The target is an IS630 family transposase from Sphaerochaeta, possibly a single domain of it.

Target sequence: MPDVAERMECTAEQLEALTKFANSRKFEKRLVDGTRMILGCAQGRRIKDIAKNLGVLPNAVIKWRERFKAYGMDGLYDELRPGSF

Starting nanobody, numbered sequentially along the chain: EVQLVESGGGLVQPGGSLRLSCAASGSISSAYILAWYRQAPGKGRELVAGISRSGRTDYADSVKGRFTISRDNAKNTLYLQMNSLRPEDTAVYYCAFIKINIASVGPDFYWGQGTLVTVSS

The predicted pose of the binder on its target:
């Protein structure tokens, strides 16, 4: 059953990876920030609140969300390539 | 608070099958993710299978095609069907009820006591 009001969904494997990246000091800041944007969407937070909390534009949050929905974790790794964004 | 009780573990020959059950005291439909984890002796706890609120499943590569996660919301029970068991599947298997806290970055895990699966000749 679709839940129009529901948070963005993740698989169990995705949630583990996102949590690890969000809490790690050894990954690039862009990956950490992108991961936190995605976790905010999984928590059901509003795009504008995620953006404000992280000091980014709302369009960045939307971009990360849509890439994750389309490509999963591979979308996060592609954002680390030169020229992404 | 959710309490979880696993059952169905035991000793089984390689190639055999077992079905694990996890009975929950709270509604399993309220979980962000329901999952099975396992911990072999001397190793860390690892994800085996997960099922999302909408029914989307995921599996560790080592169990794909052999294990099936499912749930029965009416019976408030999570299942793991394990087929074609191998000695390396020997572990304590844990049911996990995973909630995601809007106020933090990390998920909240609620664990069962575990059920031992031994795959041996």
């Amino acid at each position: 059953m679709p839940d129009v009001a529901e948070r963005m969904e993740c698989t169990a494997e995705q949630l583990e990876a996102l949590t690890k990246f969000a809490n790690s000091r050894k990954f690039e800041k862009r990956l950490v920030d992108g991961t936190r944007m995605i976790l905010g969407c999984a928590q059901g937070r509003r795009i504008k609140d995620i953006a404000k909390n992280l000091g980014v534009l709302p369009n960045a949050v939307i971009k990360w969300r849509e890439r994750f929905k389309a490509y999963g974790m591979d979308g996060l790794y592609d954002e680390l390539r030169p020229g992404s964004f | 608070e959710v309490q979880l009780v696993e059952s169905g573990g035991g000793l089984v020959q390689p190639g055999g099958s077992l079905r694990l059950s996890c009975a929950a005291s709270g509604s399993i439909s309220s979980a962000y993710i329901l999952a099975w984890y396992r911990q072999a002796p001397g190793k860390g706890r690892e994800l085996v299978a997960g099922i999302s609120r909408s029914g989307r499943t995921d599996y560790a590569d080592s169990v794909k095609g052999r294990f099936t996660i499912s749930r029965d919301n009416a019976k408030n029970t999570l299942y793991l069907q394990m087929n074609s068991l191998r000695p390396e599947d020997t572990a304590v298997y844990y049911c996990a009820f995973i909630k995601i806290n809007i106020a933090s970055v990390g998920p909240d895990f609620y664990w069962g006591q575990g059920t031992l699966v031994t795959v041996s000749s």

All structures and binding effects described here, however plausible, were computed rather than measured.

The first variant, Y32→R + S54→K + I100→W, was predicted to weaken binding greatly against the starting design, which remained the reference. In the nanobody, Y32 of CDR1 had hydrogen-bonded to the backbone of target M8 and C10, S54 of CDR2 to target E9, and I100 of CDR3 had rested against target A42 and Q43. The variant could not be placed reliably, so the replacement responsible was unclear.

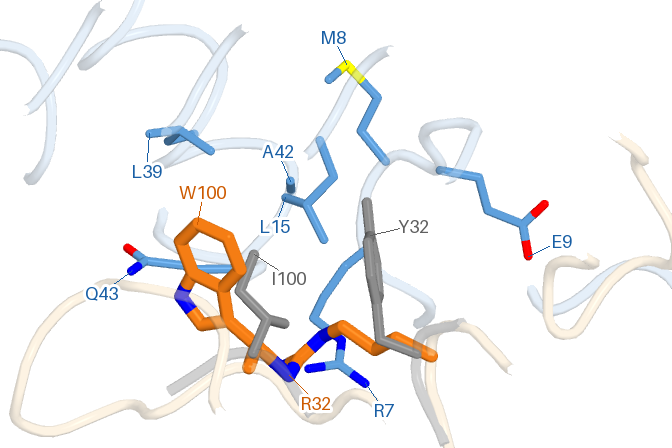
Y32→R and I100→W overlaid on the reference pose near target M8, E9, A42 and Q43, with old side chains gray, new ones orange and target residues blue. Each close-up shows one of several predicted models, with close polar atoms joined by dashes; the text follows the consensus of the predictions, so the two can differ.

I102→H + P107→S was predicted to be severely damaging. These CDR3 residues had supplied nonpolar contacts, I102 with target R45 and P107 with target L15 and T19. No dependable complex emerged. Polar side chains may have suited those surfaces less well, and losing proline may have loosened the loop.

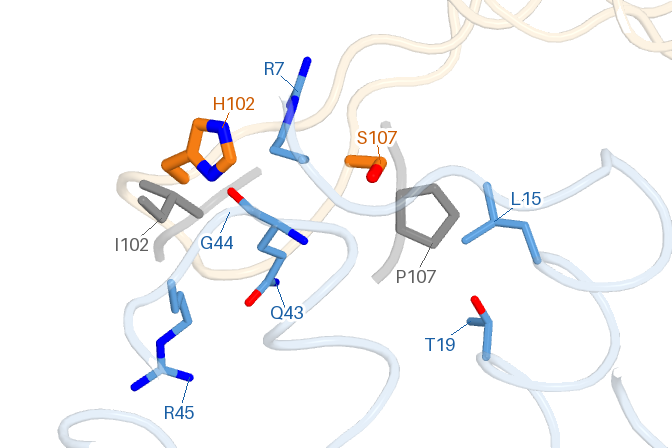
I102→H and P107→S overlaid on the reference pose near target L15, T19 and R45.

I102→V + F109→Y was predicted to strengthen binding and became the reference. The shorter V102 only grazed target Q43 and R45, where isoleucine had packed against R45. Also in CDR3, Y109 brushed target L15 and E16, whereas phenylalanine had made no lasting contact. Such light touches did not explain the gain, and neither replacement could be credited alone.

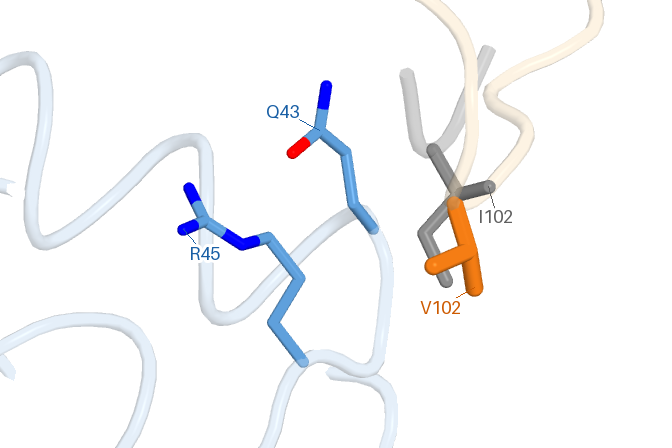
I102→V beside target Q43 and R45.

With Y32→L + I33→L + D58→N, predicted binding diminished sharply, and the model gave no trustworthy pose. Leucine lacked the hydroxyl with which Y32 could bond to the target backbone, while its neighbor I33 had lain against target T11, A12 and L15. D58, in CDR2, had hydrogen-bonded to the backbone of target A12 and E13. Asparagine removed a negative charge near E13, but any benefit was invisible in this combination.

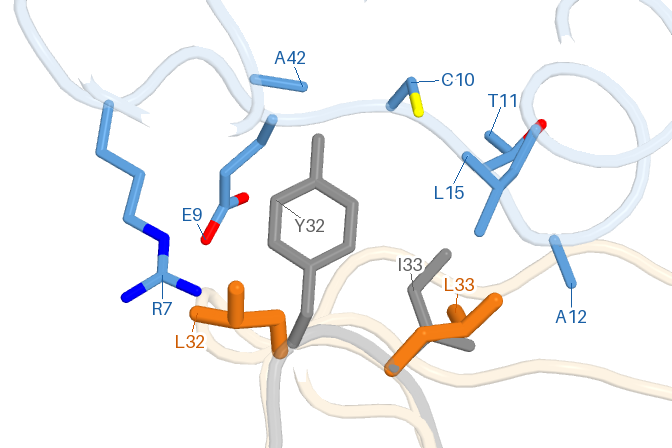
Y32→L and I33→L overlaid on the reference pose near target C10, T11, A12 and L15.

R53→K + D58→V + N101→D was far inferior by the score. Lysine kept the positive charge of CDR2 position 53 near target R7, and N101 of CDR3 had only skimmed target Q43. Valine's side chain could not reproduce the hydrogen bonds of D58, a plausible cause, though the variant yielded no reliable structure to check.

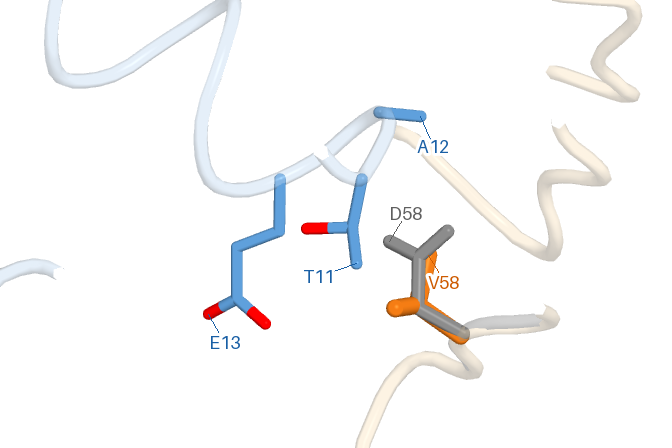
D58→V overlaid on the reference pose near target T11, A12 and E13.

Y32→M + R56→Y + D58→E was also predicted to weaken binding greatly, and its placement was uncertain. Methionine gave up the ring and hydroxyl of Y32, and tyrosine replaced a CDR2 arginine that had leaned on target T11. Glutamate kept the charge of D58 but added a carbon, perhaps misplacing the group that had met the target backbone.

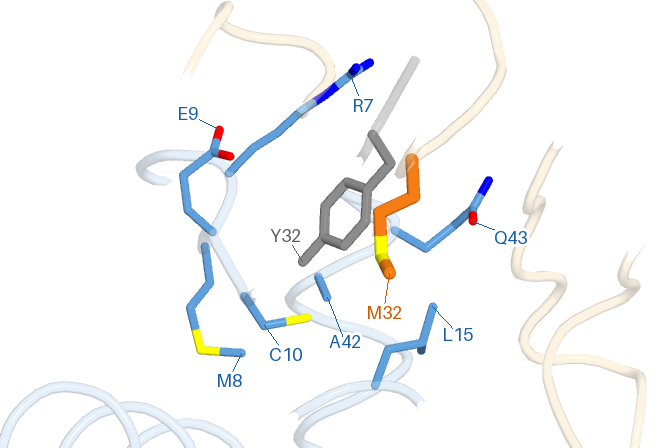
Y32→M near target M8, C10, L15 and A42.

A large loss of binding was predicted for G50→N + S54→R + D58→Y, all in CDR2. G50 had just touched target A12, and S54 had hydrogen-bonded to target E9. Arginine might seem a natural partner for that glutamate, but all three side chains grew, possibly crowding a close fit. No convincing pose was found.

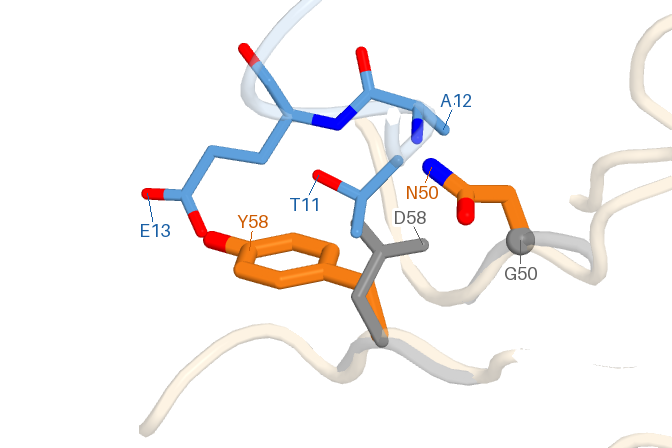
D58→Y and G50→N overlaid on the reference pose near target T11, A12 and E13.

G50→H + R53→L was predicted to be highly damaging and left the binding mode unresolved. Leucine removed the like-charge pairing with target R7, which should have helped electrostatically. However, histidine put a ring where glycine had no side chain, and may have obstructed target A12.

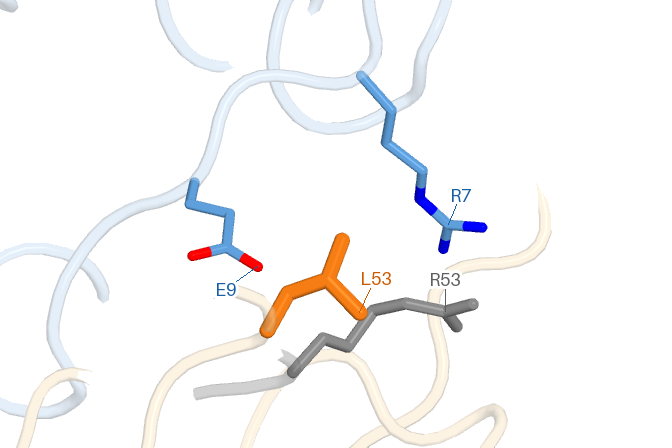
R53→L overlaid on the reference pose near target R7 and E9.

The CDR3 variant G106→S + P107→D + Y109→F scored far below the reference, without a credible complex. G106 had made no persistent contact, and phenylalanine merely restored the starting residue. Aspartate replaced the proline that lay against target L15 and T19, and a charge beside leucine was one likely liability.

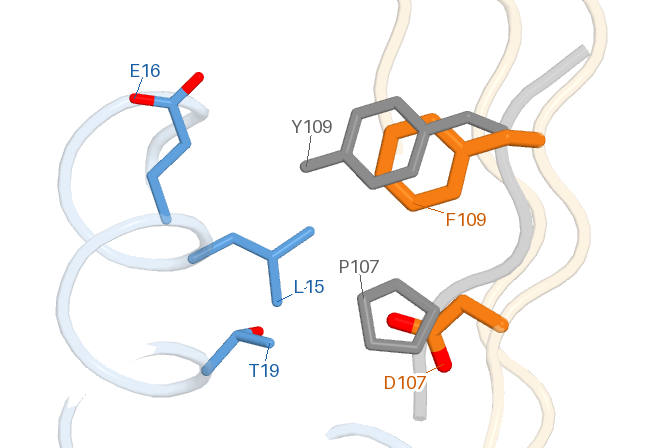
P107→D and Y109→F overlaid on the reference pose near target L15, E16 and T19.

Y32→L + I33→L + V102→I was predicted to diminish binding, though not drastically. L32 still packed against target L15 and A42 but lost the hydrogen bonds to M8 and C10, while L33 kept the contacts of isoleucine. I102 lay against target R45, and its backbone bonded to target N53. Elsewhere, nanobody I98 and I100 gained contacts and R56 left target T11. The gains apparently did not offset the losses, which hinted that the bonds of Y32 mattered. The same two leucines had fared much worse alongside N58 and V102, casting some suspicion on D58→N.

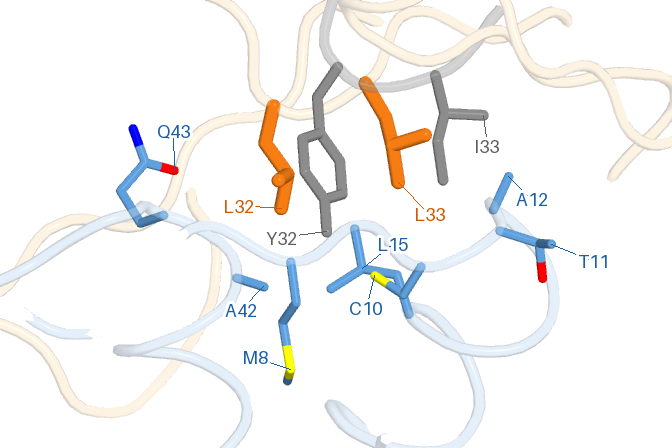
Y32→L and I33→L beside target M8, C10, T11, A12, L15 and A42.

R56→T + I100→F + N101→D was predicted to boost binding greatly and became the reference, retaining V102 and Y109. F100 kept the contacts that isoleucine had made with target L15, A42 and Q43 and also reached L39, suggesting that its ring filled this largely hydrophobic patch better. The backbone of D101 hydrogen-bonded to target Q43, and nanobody V102 gained a backbone-to-backbone bond with Q43 and packing against target G44. T56 only grazed target E9, giving up arginine's contact with T11. The improvement belonged to the set, since no variant isolated its members.

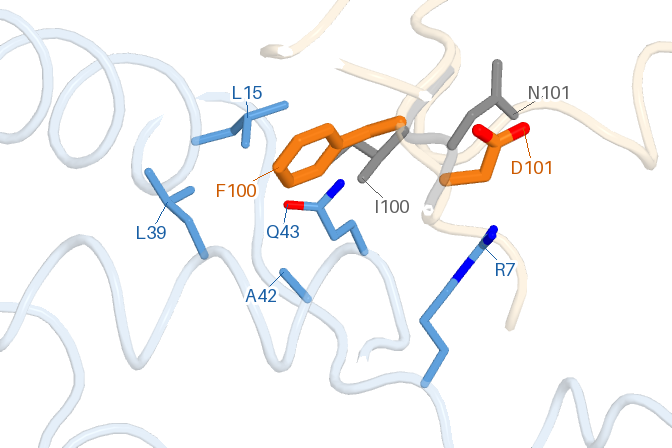
I100→F and N101→D beside target L15, L39, A42 and Q43.

Against this new reference, G50→I + R53→E + D101→H was predicted to weaken binding severely. Glutamate offered an opposite charge to target R7, and histidine could in principle have kept the backbone bond from position 101 to target Q43. Yet no reliable pose appeared, and added bulk at position 50, beside target A12, was again a suspect.

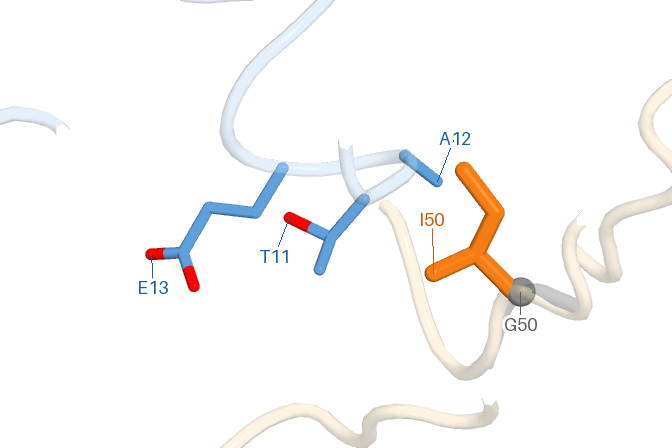
G50→I overlaid on the reference pose near target T11, A12 and E13.

I33→F + R53→Y was greatly inferior by the score and could not be positioned with confidence. I33 had fitted against target T11, A12 and L15, and R53 had packed against target R7 despite their shared charge. Either aromatic ring may have been the wrong shape for its site.

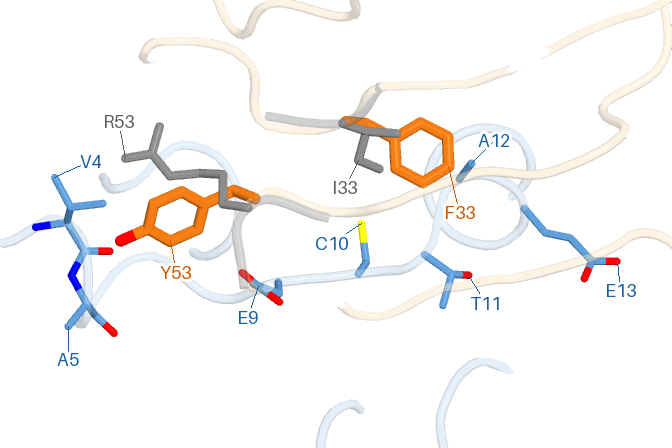
I33→F and R53→Y overlaid on the reference pose near target E9, C10, T11 and A12.

Predicted binding fell steeply with G50→L + Y109→T, and no clear pose resulted. Threonine removed a ring that had only brushed target L15 and E16. Leucine, like every earlier replacement of G50, added a side chain next to target A12. The pattern suggested a lack of room, although position 50 was never changed alone.

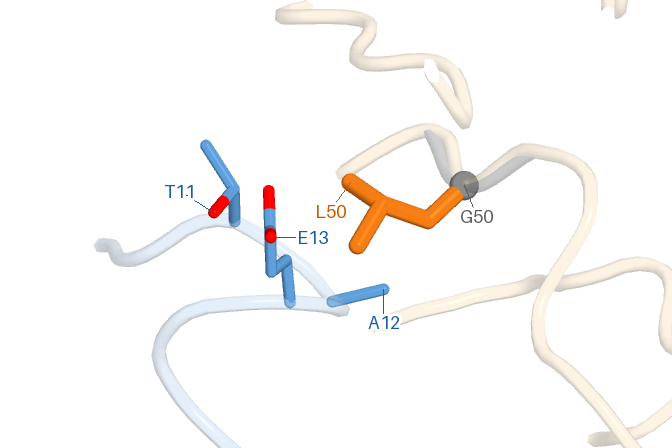
G50→L overlaid on the reference pose near target T11, A12 and E13.

S52→Y + D58→Q + V102→Q was predicted to be very damaging. In CDR2, Y52 exchanged serine's hydrogen bond to target E9 for packing against E9 and T11 and a bond to the backbone of A12. Q58 bonded to target E13 but lost aspartate's hold on the backbone there. Q102 merely grazed target Q43, losing valine's backbone bonds and its packing against G44 and R45. Nanobody V105 reached target R36, but I33 lost target T11, F100 lost L15, and S104 lost its bond to Q43. The new contacts seemed to come at the expense of the wider fit.

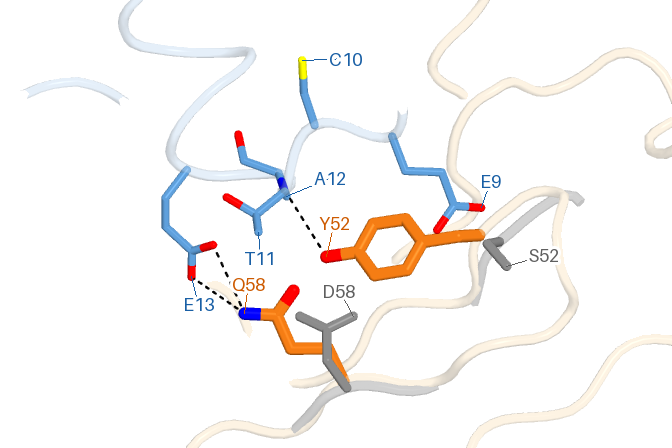
D58→Q and S52→Y near target E9, T11, A12 and E13, with the reference binder overlaid on the new pose.

I33→N + P107→Y was predicted to diminish binding greatly, with no dependable structure. Both original residues had packed against target L15. Asparagine may have been too polar for that surface, and tyrosine too large or unable to hold the loop as proline had.

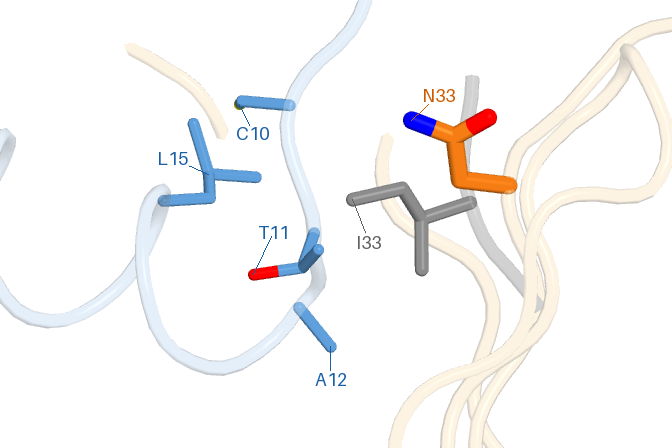
I33→N overlaid on the reference pose near target T11, A12 and L15.

The best design overall carried R56→T + I100→F + N101→D + I102→V + F109→Y. It was predicted to bind far more strongly than the start, with moderate confidence in its modelled interface.

Its sequence: EVQLVESGGGLVQPGGSLRLSCAASGSISSAYILAWYRQAPGKGRELVAGISRSGTTDYADSVKGRFTISRDNAKNTLYLQMNSLRPEDTAVYYCAFIKFDVASVGPDYYWGQGTLVTVSS

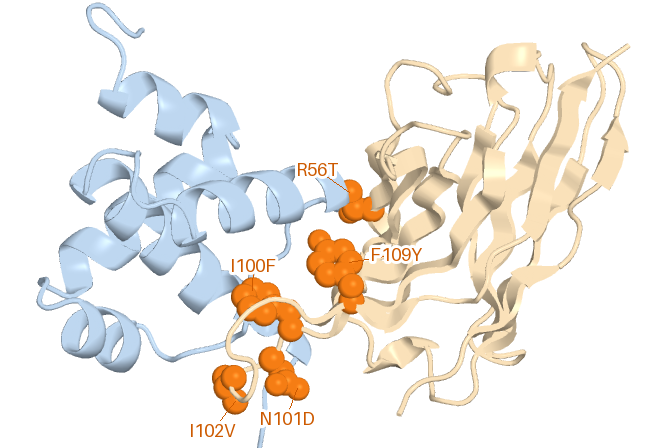
The whole final complex, with the target pale blue, the nanobody pale orange and side chains that differ from the start as orange spheres.

For this target, the predictions favored a binder that gripped the stretch from M8 to E13 with hydrogen bonds. That meant tyrosine at nanobody position 32 for the backbone of M8 and C10, small serines at 52 and 54 for E9, and aspartate at 58 for the backbone of A12 and E13, despite the nearby negative charge. Nonpolar I33 and P107 covered target L15, and aromatic F100 extended that cover to L39 and A42. Nanobody D101, V102 and S104 held target Q43 through their backbones, with compact V102 also lying against G44 and R45. Framework Y37 bonded to target E16 and L47 packed against A12 and E13, though neither was varied.

The predictions disfavored variants that added a side chain at nanobody position 50, enlarged the serines, replaced Y32, D58 or P107, or put polar residues at 33 or 102. Variants that removed the like charge facing target R7 also scored poorly. Because every variant combined replacements, these preferences remained inferences about individual positions.